Client: The target is galactosyldiacylglycerol synthase from Bacteroidota, possibly a single domain of it, and the binder is a nanobody. Residues are numbered sequentially along each chain.

Target sequence: MVKIFDLESDQFIVDLTDEEFAALAEALEEDSIGDVDYYLHVTDVEFIEEQGTSVSLIAKLKAMLEGREDREIRFQRM

Starting nanobody: QVQLVESGGGSVQAGGSLRLSCAASGNINRIRILGWFRQAPGKEREGVAALLKIGGSTYYADSVKGRFTVSLDNAKNTVYLQMNSLKPEDTALYYCAAGPRLLKEGLLDPEKYDYWGQGTQVTVSA

The two are predicted to dock like this:
């Protein structure tokens, strides 16, 4: 389980399963599981959606953005 | 904020080669596209070569295709432009640029880029 927080406010946003987090990292070619900071842009979500990625991950990515164009987030593994 | 610093410019004779480097620092997680642009005196800035960070696809202006190669060293966060068979018309101020949008097209359009270096001069004499 991976918890996602807003980097600036440290507000909790959503949980990802380990499988959902791995799919996100693979789609964006993120090679560092140890990095706690990340950047998400709406065009990243569009790219991931076109790959046929799980509906649950896409819904969570859209929730992370909350209608924003982009968002800086922090991961926390449990 | 993303900072971009170009190096490798200089003067060469026609037919020569140069390799430009652009080191990226700061919030590099915001980078999705990287590009090289150039501006000669009295001309508009034009796209030369660009690269998608994800997937590594490359794009070139017709005027440089086959002569220039763009590449990325992810470990150093450095993008390169290898310029071979240089011509006097390649003389320009060369800029490195980066942007946060994961684009499928328009990567040679300077309006798509948010972050810019200060430029490095390339001069090719006949």

The structures here are computed rather than measured, and so is every change in binding, which comes from a model scoring predicted interfaces.

Client: The first round changes two binder loops, with N27->R in CDR1 and L102->N in CDR3. Is binding tighter or looser than in the starting design?

Consultant: Tighter, by prediction, so both substitutions carry forward into the parent. In the starting design, N27 hydrogen-bonds to the target's E72. R27 forms a salt bridge with that same acid. L102 packs on the target's T43 and F47, while its backbone hydrogen-bonds to T43. N102 keeps all of that, and adds packing on D44 and a hydrogen bond to it. A likely reason is that both new side chains suit acidic partners better than the old ones do. The two arrive together, so neither can claim the gain alone.

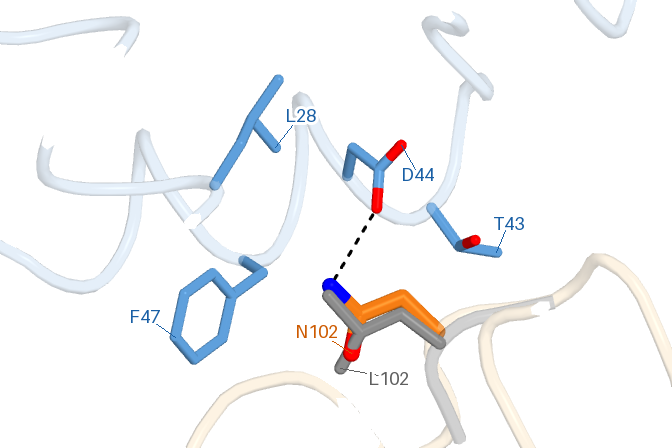
Close-up of L102->N, with the old side chain in gray, the new one in orange and the target's L28, T43, D44 and F47 in blue. The close-ups each come from a single predicted structure, whose polar contacts are dashed; a bond that most other predictions lack is treated as absent in the text.

Client: Next, R30->K in CDR1 and I54->F in CDR2. Does this pair leave the binder's affinity intact?

Consultant: No, the predicted affinity drops, and the parent stays as it is. In the parent, R30 packs on the target's Y39 and forms salt bridges with D70 and E72. K30 keeps only the packing on Y39, even though lysine is also positively charged. I54 lies against the target's L28, E29 and F47, and F54 retains L28 and F47 but not E29. The lost charge pairing at position 30 is a plausible cause, though the round cannot separate it from the change at 54.

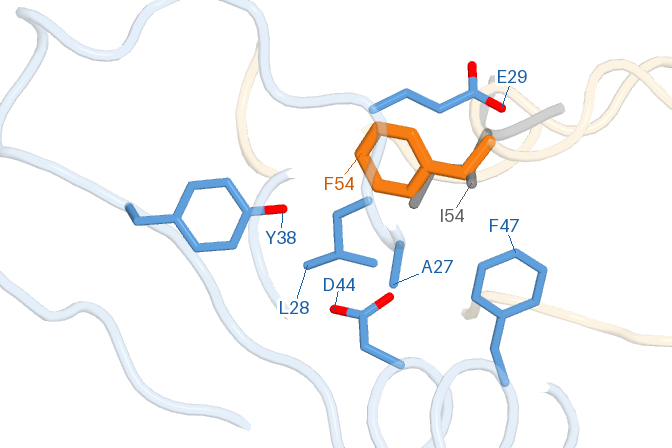
Close-up of I54->F, with the target's A27, L28, E29, Y38, D44 and F47.

Client: Now R27->Q in CDR1 with R101->S in CDR3. Briefly, what does this do to binding?

Consultant: It impairs it badly, according to the model, and neither substitution is kept. R27's salt bridge with the target's E72 disappears, and Q27 makes only slight contact with that residue. In CDR3, R101 packs on the target's H41, whereas the much shorter S101 just grazes H41 and T43. Glutamine is polar but uncharged, so it cannot replace the salt bridge, which probably contributes to the loss. How much belongs to each position is unknown.

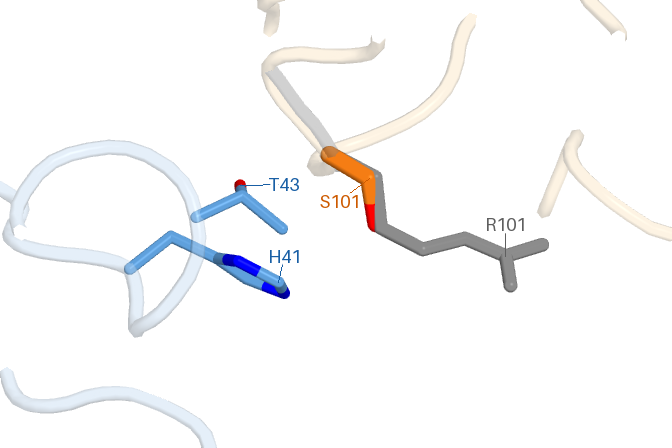
Close-up of R101->S, with the target's H41 and T43.

Client: The following round pairs L52->F in CDR2 with P100->L in CDR3. True or false: this variant outperforms the parent?

Consultant: False. It is predicted to fall far below the parent, which is unchanged. Position 52 has no steady contact with the target before or after, so the model shows no direct role for it. P100 packs on the target's Y39 and H41, while L100 holds only Y39. There are losses at unedited positions too: R30 gives up its salt bridge with the target's D70, and R32 no longer packs on Y39. Those weakened arginine contacts may explain part of the drop, but which substitution disturbs them is unclear.

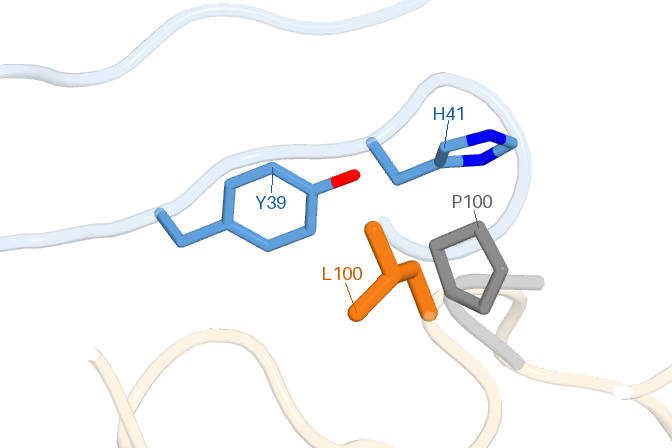
Close-up of P100->L, with the target's Y39 and H41.

Client: Then R32->T in CDR1 and I54->L in CDR2. Where does that land relative to the parent?

Consultant: Far below it in the predictions, so the parent stands. R32 is a busy residue. Its side chain hydrogen-bonds to the backbone of the target's Y39, packs on Y39 and D44, and forms a salt bridge with D44. I54 again covers L28, E29 and F47. For the variant, the model cannot place either new side chain reliably, so there are no new contacts to compare. Threonine has no charge to offer D44, which is a reasonable suspicion for the loss. Leucine is a close relative of isoleucine, but its own effect is not isolated here.

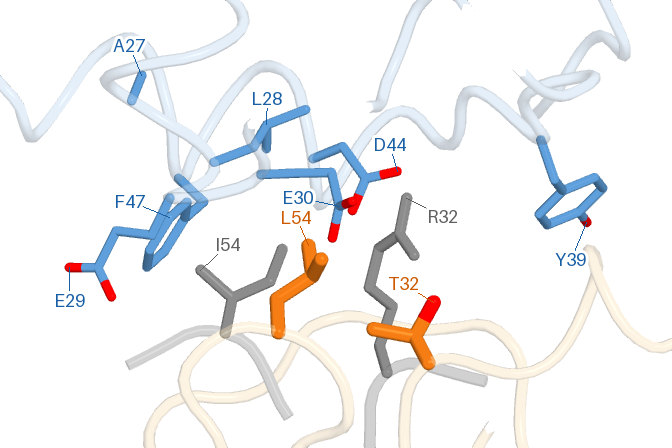
Close-up of R32->T and I54->L, with the target's A27, L28, E29, E30, Y39, D44 and F47.

Client: This round tries G55->E in CDR2 and K104->Y in CDR3. Does the variant bind better or worse than the parent?

Consultant: Much worse, as modelled, and both changes are dropped. G55 makes a hydrogen bond from its backbone to the target's E29. E55 loses that and packs on F47 instead. K104 forms a salt bridge with the target's E50, which Y104 replaces with a hydrogen bond to E50 and packing on F47. Elsewhere, R32 loses its packing on Y39 and R101 loses its packing on H41. One likely factor is charge: the pair removes a positive residue and adds a negative one beside an acidic stretch of the target.

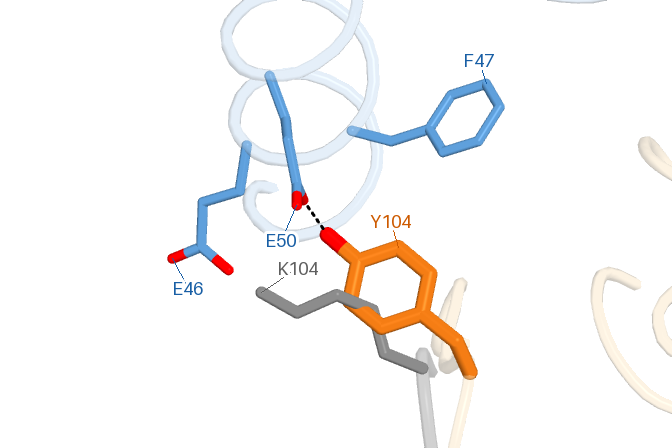
Close-up of K104->Y, with the target's E46, F47 and E50.

Client: Next come N29->R in CDR1 and R101->Q in CDR3. Is binding tighter or looser?

Consultant: Tighter, the model predicts, so R29 and Q101 join R27 and N102 in the parent. N29 makes only slight contact with the target's D37 and Y39. R29 packs on both and also forms a salt bridge with E72. At position 101, the arginine and the glutamine alike pack on H41, so that contact survives the loss of charge. The gain probably owes something to the new charge pairing at 29, since that is where the contacts grow, but the two substitutions are not tested apart.

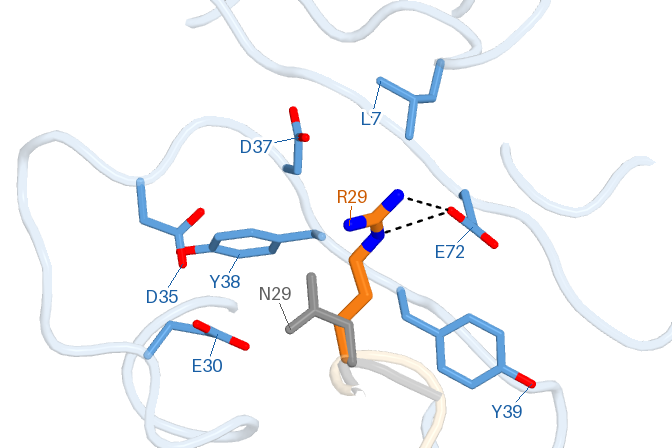
Close-up of N29->R, with the target's L7, E30, D35, D37, Y38, Y39 and E72.

Client: Now two CDR1 changes, R27->K and R30->N. Is the binder's affinity left intact?

Consultant: No, affinity drops in the prediction, and the parent is retained. K27 preserves the salt bridge with the target's E72, so nothing visible is lost there. R30 gives up more: its salt bridges with D70 and E72 both vanish, and N30 keeps only the packing on Y39. Asparagine carries no charge, so the missing pairing with two acids is the likelier explanation. K27 is still part of the variant and cannot be cleared completely.

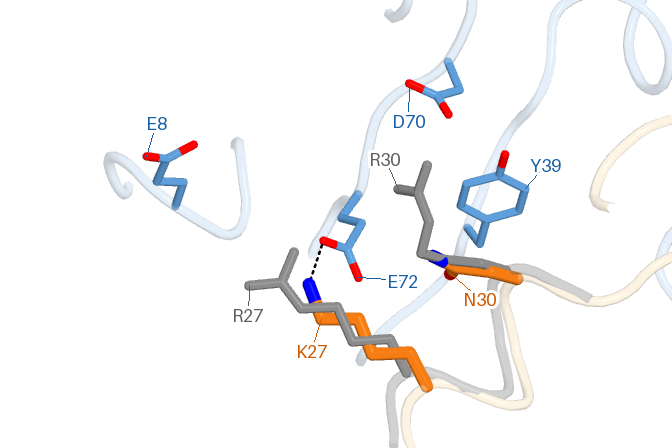
Close-up of R27->K and R30->N, with the target's E8, Y39, D70 and E72.

Client: R27->K again, this time with R29->Q, also in CDR1. Briefly, the effect on binding?

Consultant: It impairs it, by the model's estimate, and the parent does not change. K27 once more holds its salt bridge with the target's E72. R29 packs on D37 and Y39 and pairs with E72, but Q29 retains only the packing on Y39. Losing the positive charge at 29 fits the decline. R27->K has now appeared in two weaker variants, though always beside the loss of another arginine, so its own cost remains open.

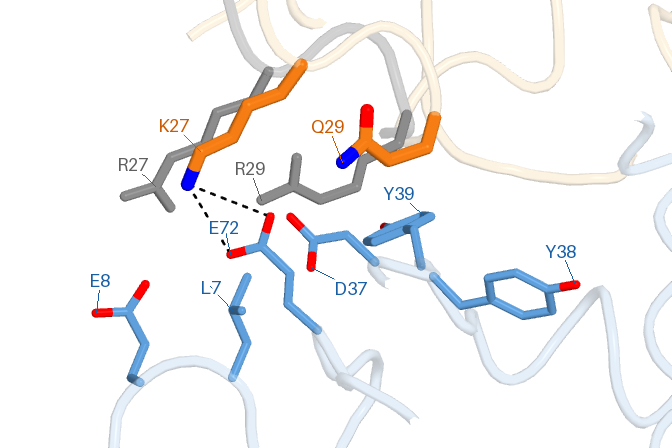
Close-up of R27->K and R29->Q, with the target's L7, E8, D37, Y38, Y39 and E72.

Client: The next variant has R32->K in CDR1 and P100->A in CDR3. True or false: it outperforms the parent?

Consultant: False. It is predicted to underperform by a wide margin, and the parent stays. That is surprising at position 32. K32 keeps the salt bridge with the target's D44 and the side-chain hydrogen bond to the backbone of Y39. It also gains a hydrogen bond to Y38 and packing on Y39, losing only the packing on D44. A100 still packs on Y39 but no longer on H41, while the unedited K104 adds packing on E50. These contacts do not account for so large a fall.

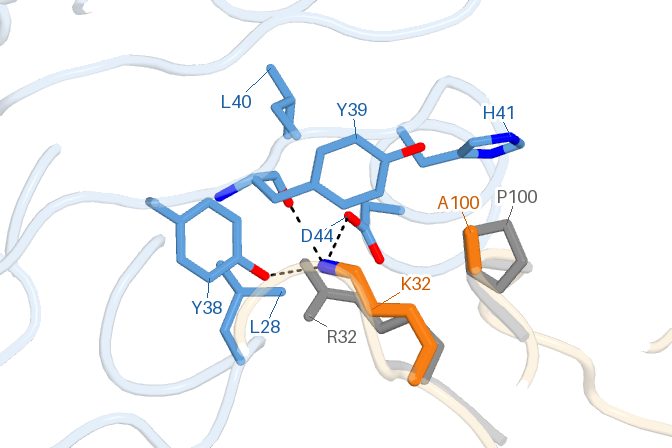
Close-up of R32->K and P100->A, with the target's L28, Y38, Y39, L40, H41 and D44.

Client: Then R30->Y in CDR1 with I54->R in CDR2. Where does it land relative to the parent?

Consultant: Well below it, on the computed ranking, so neither change is kept. Y30 packs on the target's Y39 and E72 and hydrogen-bonds to E72, but R30's salt bridges with D70 and E72 are gone. R54 gives up L28 and E29, packing on A27 and F47 and hydrogen-bonding to the backbone of A27. R27 and R29 both gain salt bridges with D37. Against that, R32 loses its packing on D44, G55 its backbone hydrogen bond to E29, and N102 its packing on F47. A charged side chain probably suits the greasy surface near L28 and F47 less well than isoleucine does, though Y30 may share the blame.

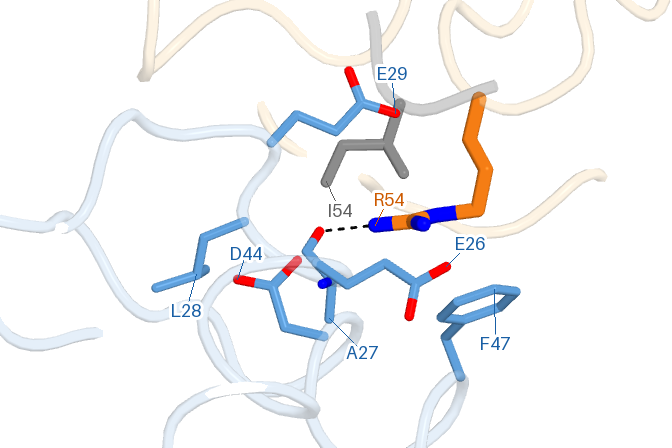
Close-up of I54->R, with the target's E26, A27, L28, E29, D44 and F47.

Client: This round has R29->Y in CDR1 and P100->V in CDR3. Better or worse than the parent?

Consultant: Worse than the parent, the model expects, and the parent holds. Y29 makes a fair number of contacts: it packs on the target's D37, Y38 and Y39 and hydrogen-bonds to E72. What it lacks is R29's salt bridge with E72. V100 keeps the packing on Y39 but loses H41. A neutral hydrogen bond may be a poor substitute for paired charges, although the change at 100 could matter as well.

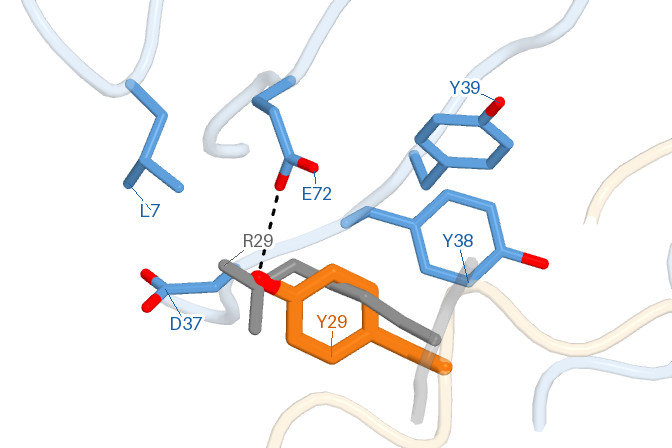
Close-up of R29->Y, with the target's L7, D37, Y38, Y39 and E72.

Client: Now G55->P in CDR2 and N102->S in CDR3. Tighter or looser?

Consultant: Much looser, in the model's view, so G55 and N102 remain. In the parent, G55 contributes its backbone hydrogen bond to the target's E29. N102 packs on T43, D44 and F47, with a hydrogen bond to D44 and another from its backbone to T43. Neither replacement gets a dependable position in the model, so the contacts cannot say what goes wrong. Serine is polar like asparagine but smaller, which may leave it less able to fill the same space.

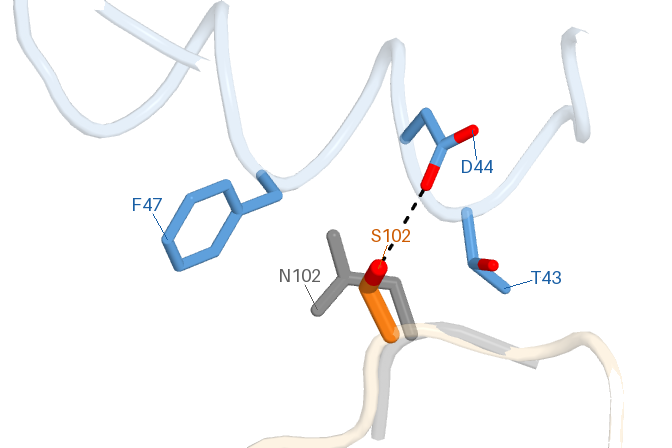
Close-up of N102->S, with the target's T43, D44 and F47.

Client: Next, R32->H in CDR1 and P100->N in CDR3. Does affinity survive this?

Consultant: No, the predicted affinity falls sharply, and the parent is unchanged. The parent's R32 pairs with the target's D44, packs on it, and hydrogen-bonds to the backbone of Y39. P100 packs on Y39 and H41. The variant's side chains cannot be located with any certainty, so their contacts are unknown. Histidine is mostly uncharged at neutral pH, which would make it a weaker partner for D44, but N100 could be contributing too.

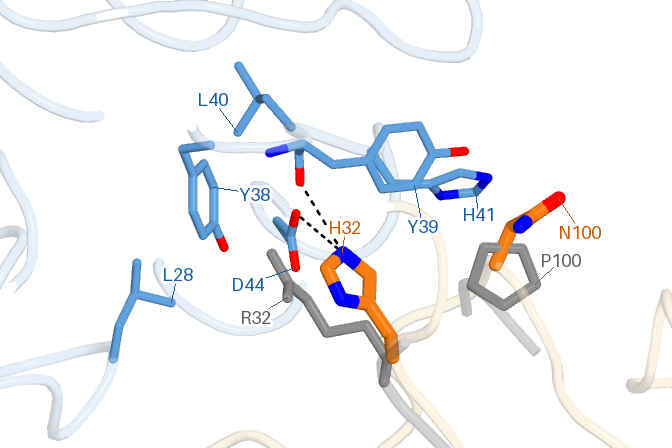
Close-up of R32->H and P100->N, with the target's L28, Y38, Y39, L40, H41 and D44.

Client: The same R32->H, now with P100->A. Briefly, what happens to binding?

Consultant: It is strongly impaired, again as a prediction, and nothing is carried forward. The same contacts to the target's Y39, H41 and D44 are at stake, and the model again offers no firm placement for either new residue. H32 has now fared badly beside two different residues at 100. That is consistent with a need for full positive charge at 32, but P100 is altered both times, so the evidence is suggestive rather than clean.

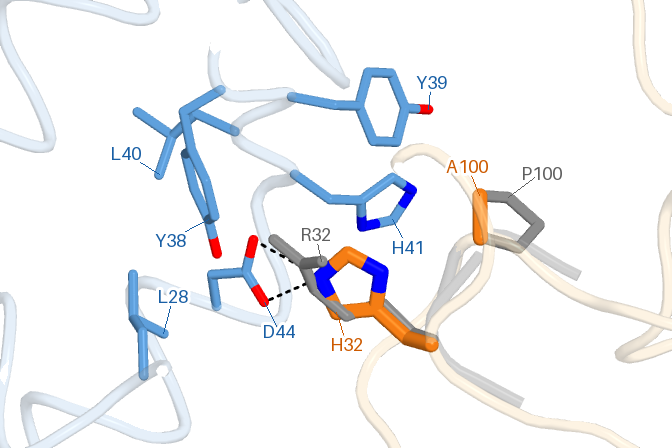
Close-up of R32->H and P100->A, with the target's L28, Y38, Y39, L40, H41 and D44.

Client: Two neighbours in CDR1 change together here, R29->I and R30->Y. True or false: this variant beats the parent?

Consultant: False. It is predicted to trail far behind, and both arginines stay. I29 packs on the target's Y38 and Y39 but loses D37 and the salt bridge with E72. Y30 packs on Y39 and E72 and hydrogen-bonds to E72, without R30's salt bridges to D70 and E72. There is some compensation, as R27 gains a salt bridge with D37 and K104 packs on E50. Removing two positive charges opposite a cluster of acids is the probable reason that this is not enough.

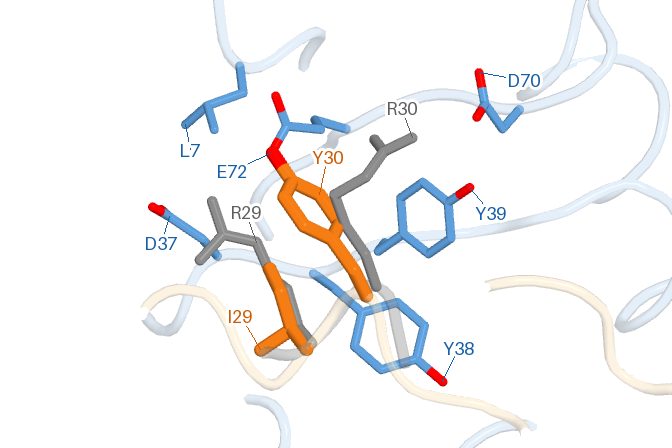
Close-up of R29->I and R30->Y, with the target's L7, D37, Y38, Y39, D70 and E72.

Client: Then R30->G in CDR1 with Q101->P in CDR3. Where does this one land?

Consultant: Far below the parent, by prediction, and the parent is kept. R30 supplies packing on the target's Y39 and salt bridges with D70 and E72, and Q101 packs on H41. The model has no settled arrangement for G30 or P101, so any replacement contacts are unknown. Glycine has no side chain with which to reach those acids, a likely part of the loss. The contribution of P101 cannot be separated.

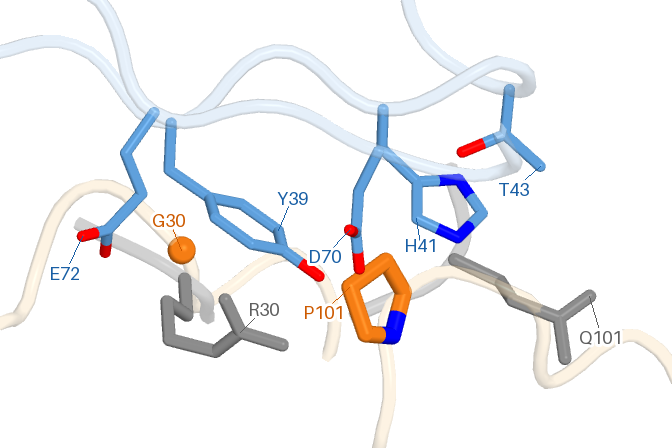
Close-up of R30->G and Q101->P, with the target's Y39, H41, T43, D70 and E72.

Client: This round combines R32->T in CDR1 with G55->F in CDR2. Does it bind better or worse than the parent?

Consultant: Much worse, on the model's reckoning, so R32 and G55 both remain. The variant puts at risk R32's salt bridge with the target's D44, its hydrogen bond to the backbone of Y39, and G55's backbone hydrogen bond to E29. Where T32 and F55 end up is too uncertain to read. T32 lacks the charge to pair with D44, as in the earlier round with I54->L, but here too it comes with a second change.

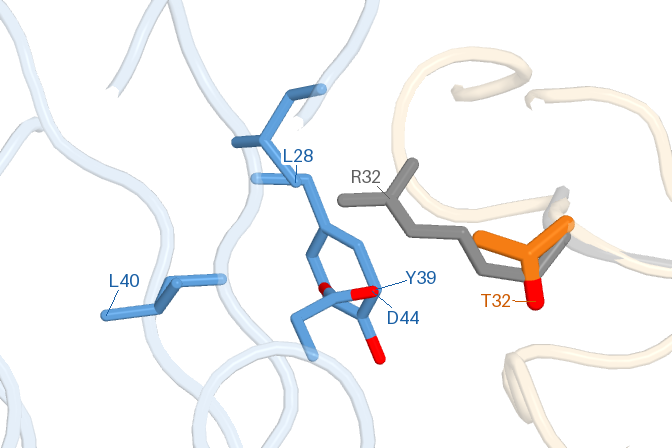
Close-up of R32->T, with the variant laid onto the earlier design's pose and the target's L28, Y39, L40 and D44.

Client: Now R29->V in CDR1 and P100->A in CDR3. Tighter or looser than the parent?

Consultant: Looser, the model predicts, and the parent is not replaced. V29 makes only light contact with the target's D37 and Y39, and the salt bridge with E72 is gone. A100 packs on Y39 but not H41. R27 picks up a salt bridge with D37, which evidently does not make up the difference. Valine is uncharged and short, so it probably cannot do R29's work, though A100 may add to the decline.

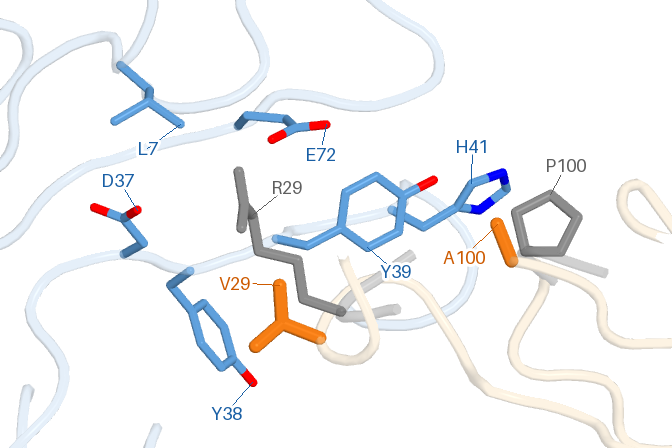
Close-up of R29->V and P100->A, with the target's L7, D37, Y38, Y39, H41 and E72.

Client: Which design is the overall best, then?

Consultant: The parent as it stands after the round with N29->R/R101->Q. It differs from the starting nanobody by N27->R, N29->R, R101->Q and L102->N, and it is predicted to bind better than that start. Confidence in its modelled interface is only moderate.

Final design: QVQLVESGGGSVQAGGSLRLSCAASGRIRRIRILGWFRQAPGKEREGVAALLKIGGSTYYADSVKGRFTVSLDNAKNTVYLQMNSLKPEDTALYYCAAGPQNLKEGLLDPEKYDYWGQGTQVTVSA

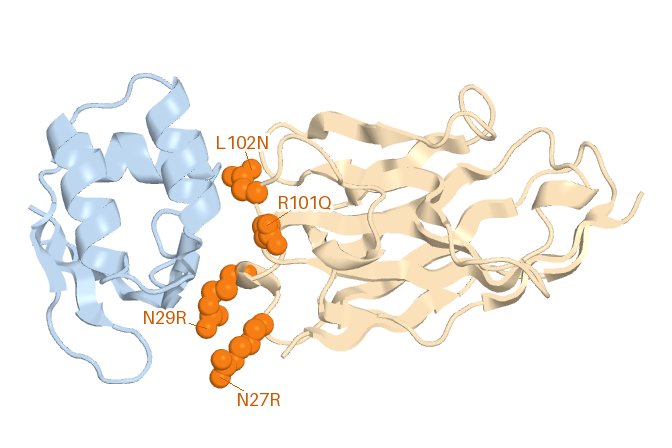
The whole final complex, with the target in pale blue, the binder in pale orange and the side chains that differ from the start as orange spheres.

Client: So what does this target want from a binder?

Consultant: Above all, the predictions favor positive charge in CDR1, facing the target's acids. R27 and R29 pair with E72, R30 with D70 and E72, and R32 with D44. Every replacement tried at 29, 30 or 32 sits in a weaker variant, whether polar, aromatic or greasy. Lysine is no safe swap either: it accompanies losses at 27, 30 and 32, even where a salt bridge survives. Since all these rounds change two residues, the cost of each is an estimate.

In CDR2, the predictions favor a medium-sized greasy residue at 54, where I54 meets L28, E29 and F47. Phenylalanine, leucine and arginine all appear in weaker variants. G55 seems best left alone, as its backbone bonds to E29 and the variants with glutamate, proline or phenylalanine there all fall far behind.

In CDR3, P100 packs on Y39 and H41. Leucine, alanine, valine and asparagine all coincide with losses, but never on their own. Position 101 accepts arginine or glutamine, both of which pack on H41, while the serine and proline variants do poorly. Position 102 favors asparagine, which can reach D44 as well as T43 and F47. K104 pairs with E50, and its one replacement, tyrosine, comes in a much weaker variant.

What to avoid, on this evidence, is giving up positive charge opposite D44, D70 and E72, or adding negative charge near E29 and E50. Counting contacts is not enough either, because the K32 variant keeps or gains several and is still predicted to bind far worse.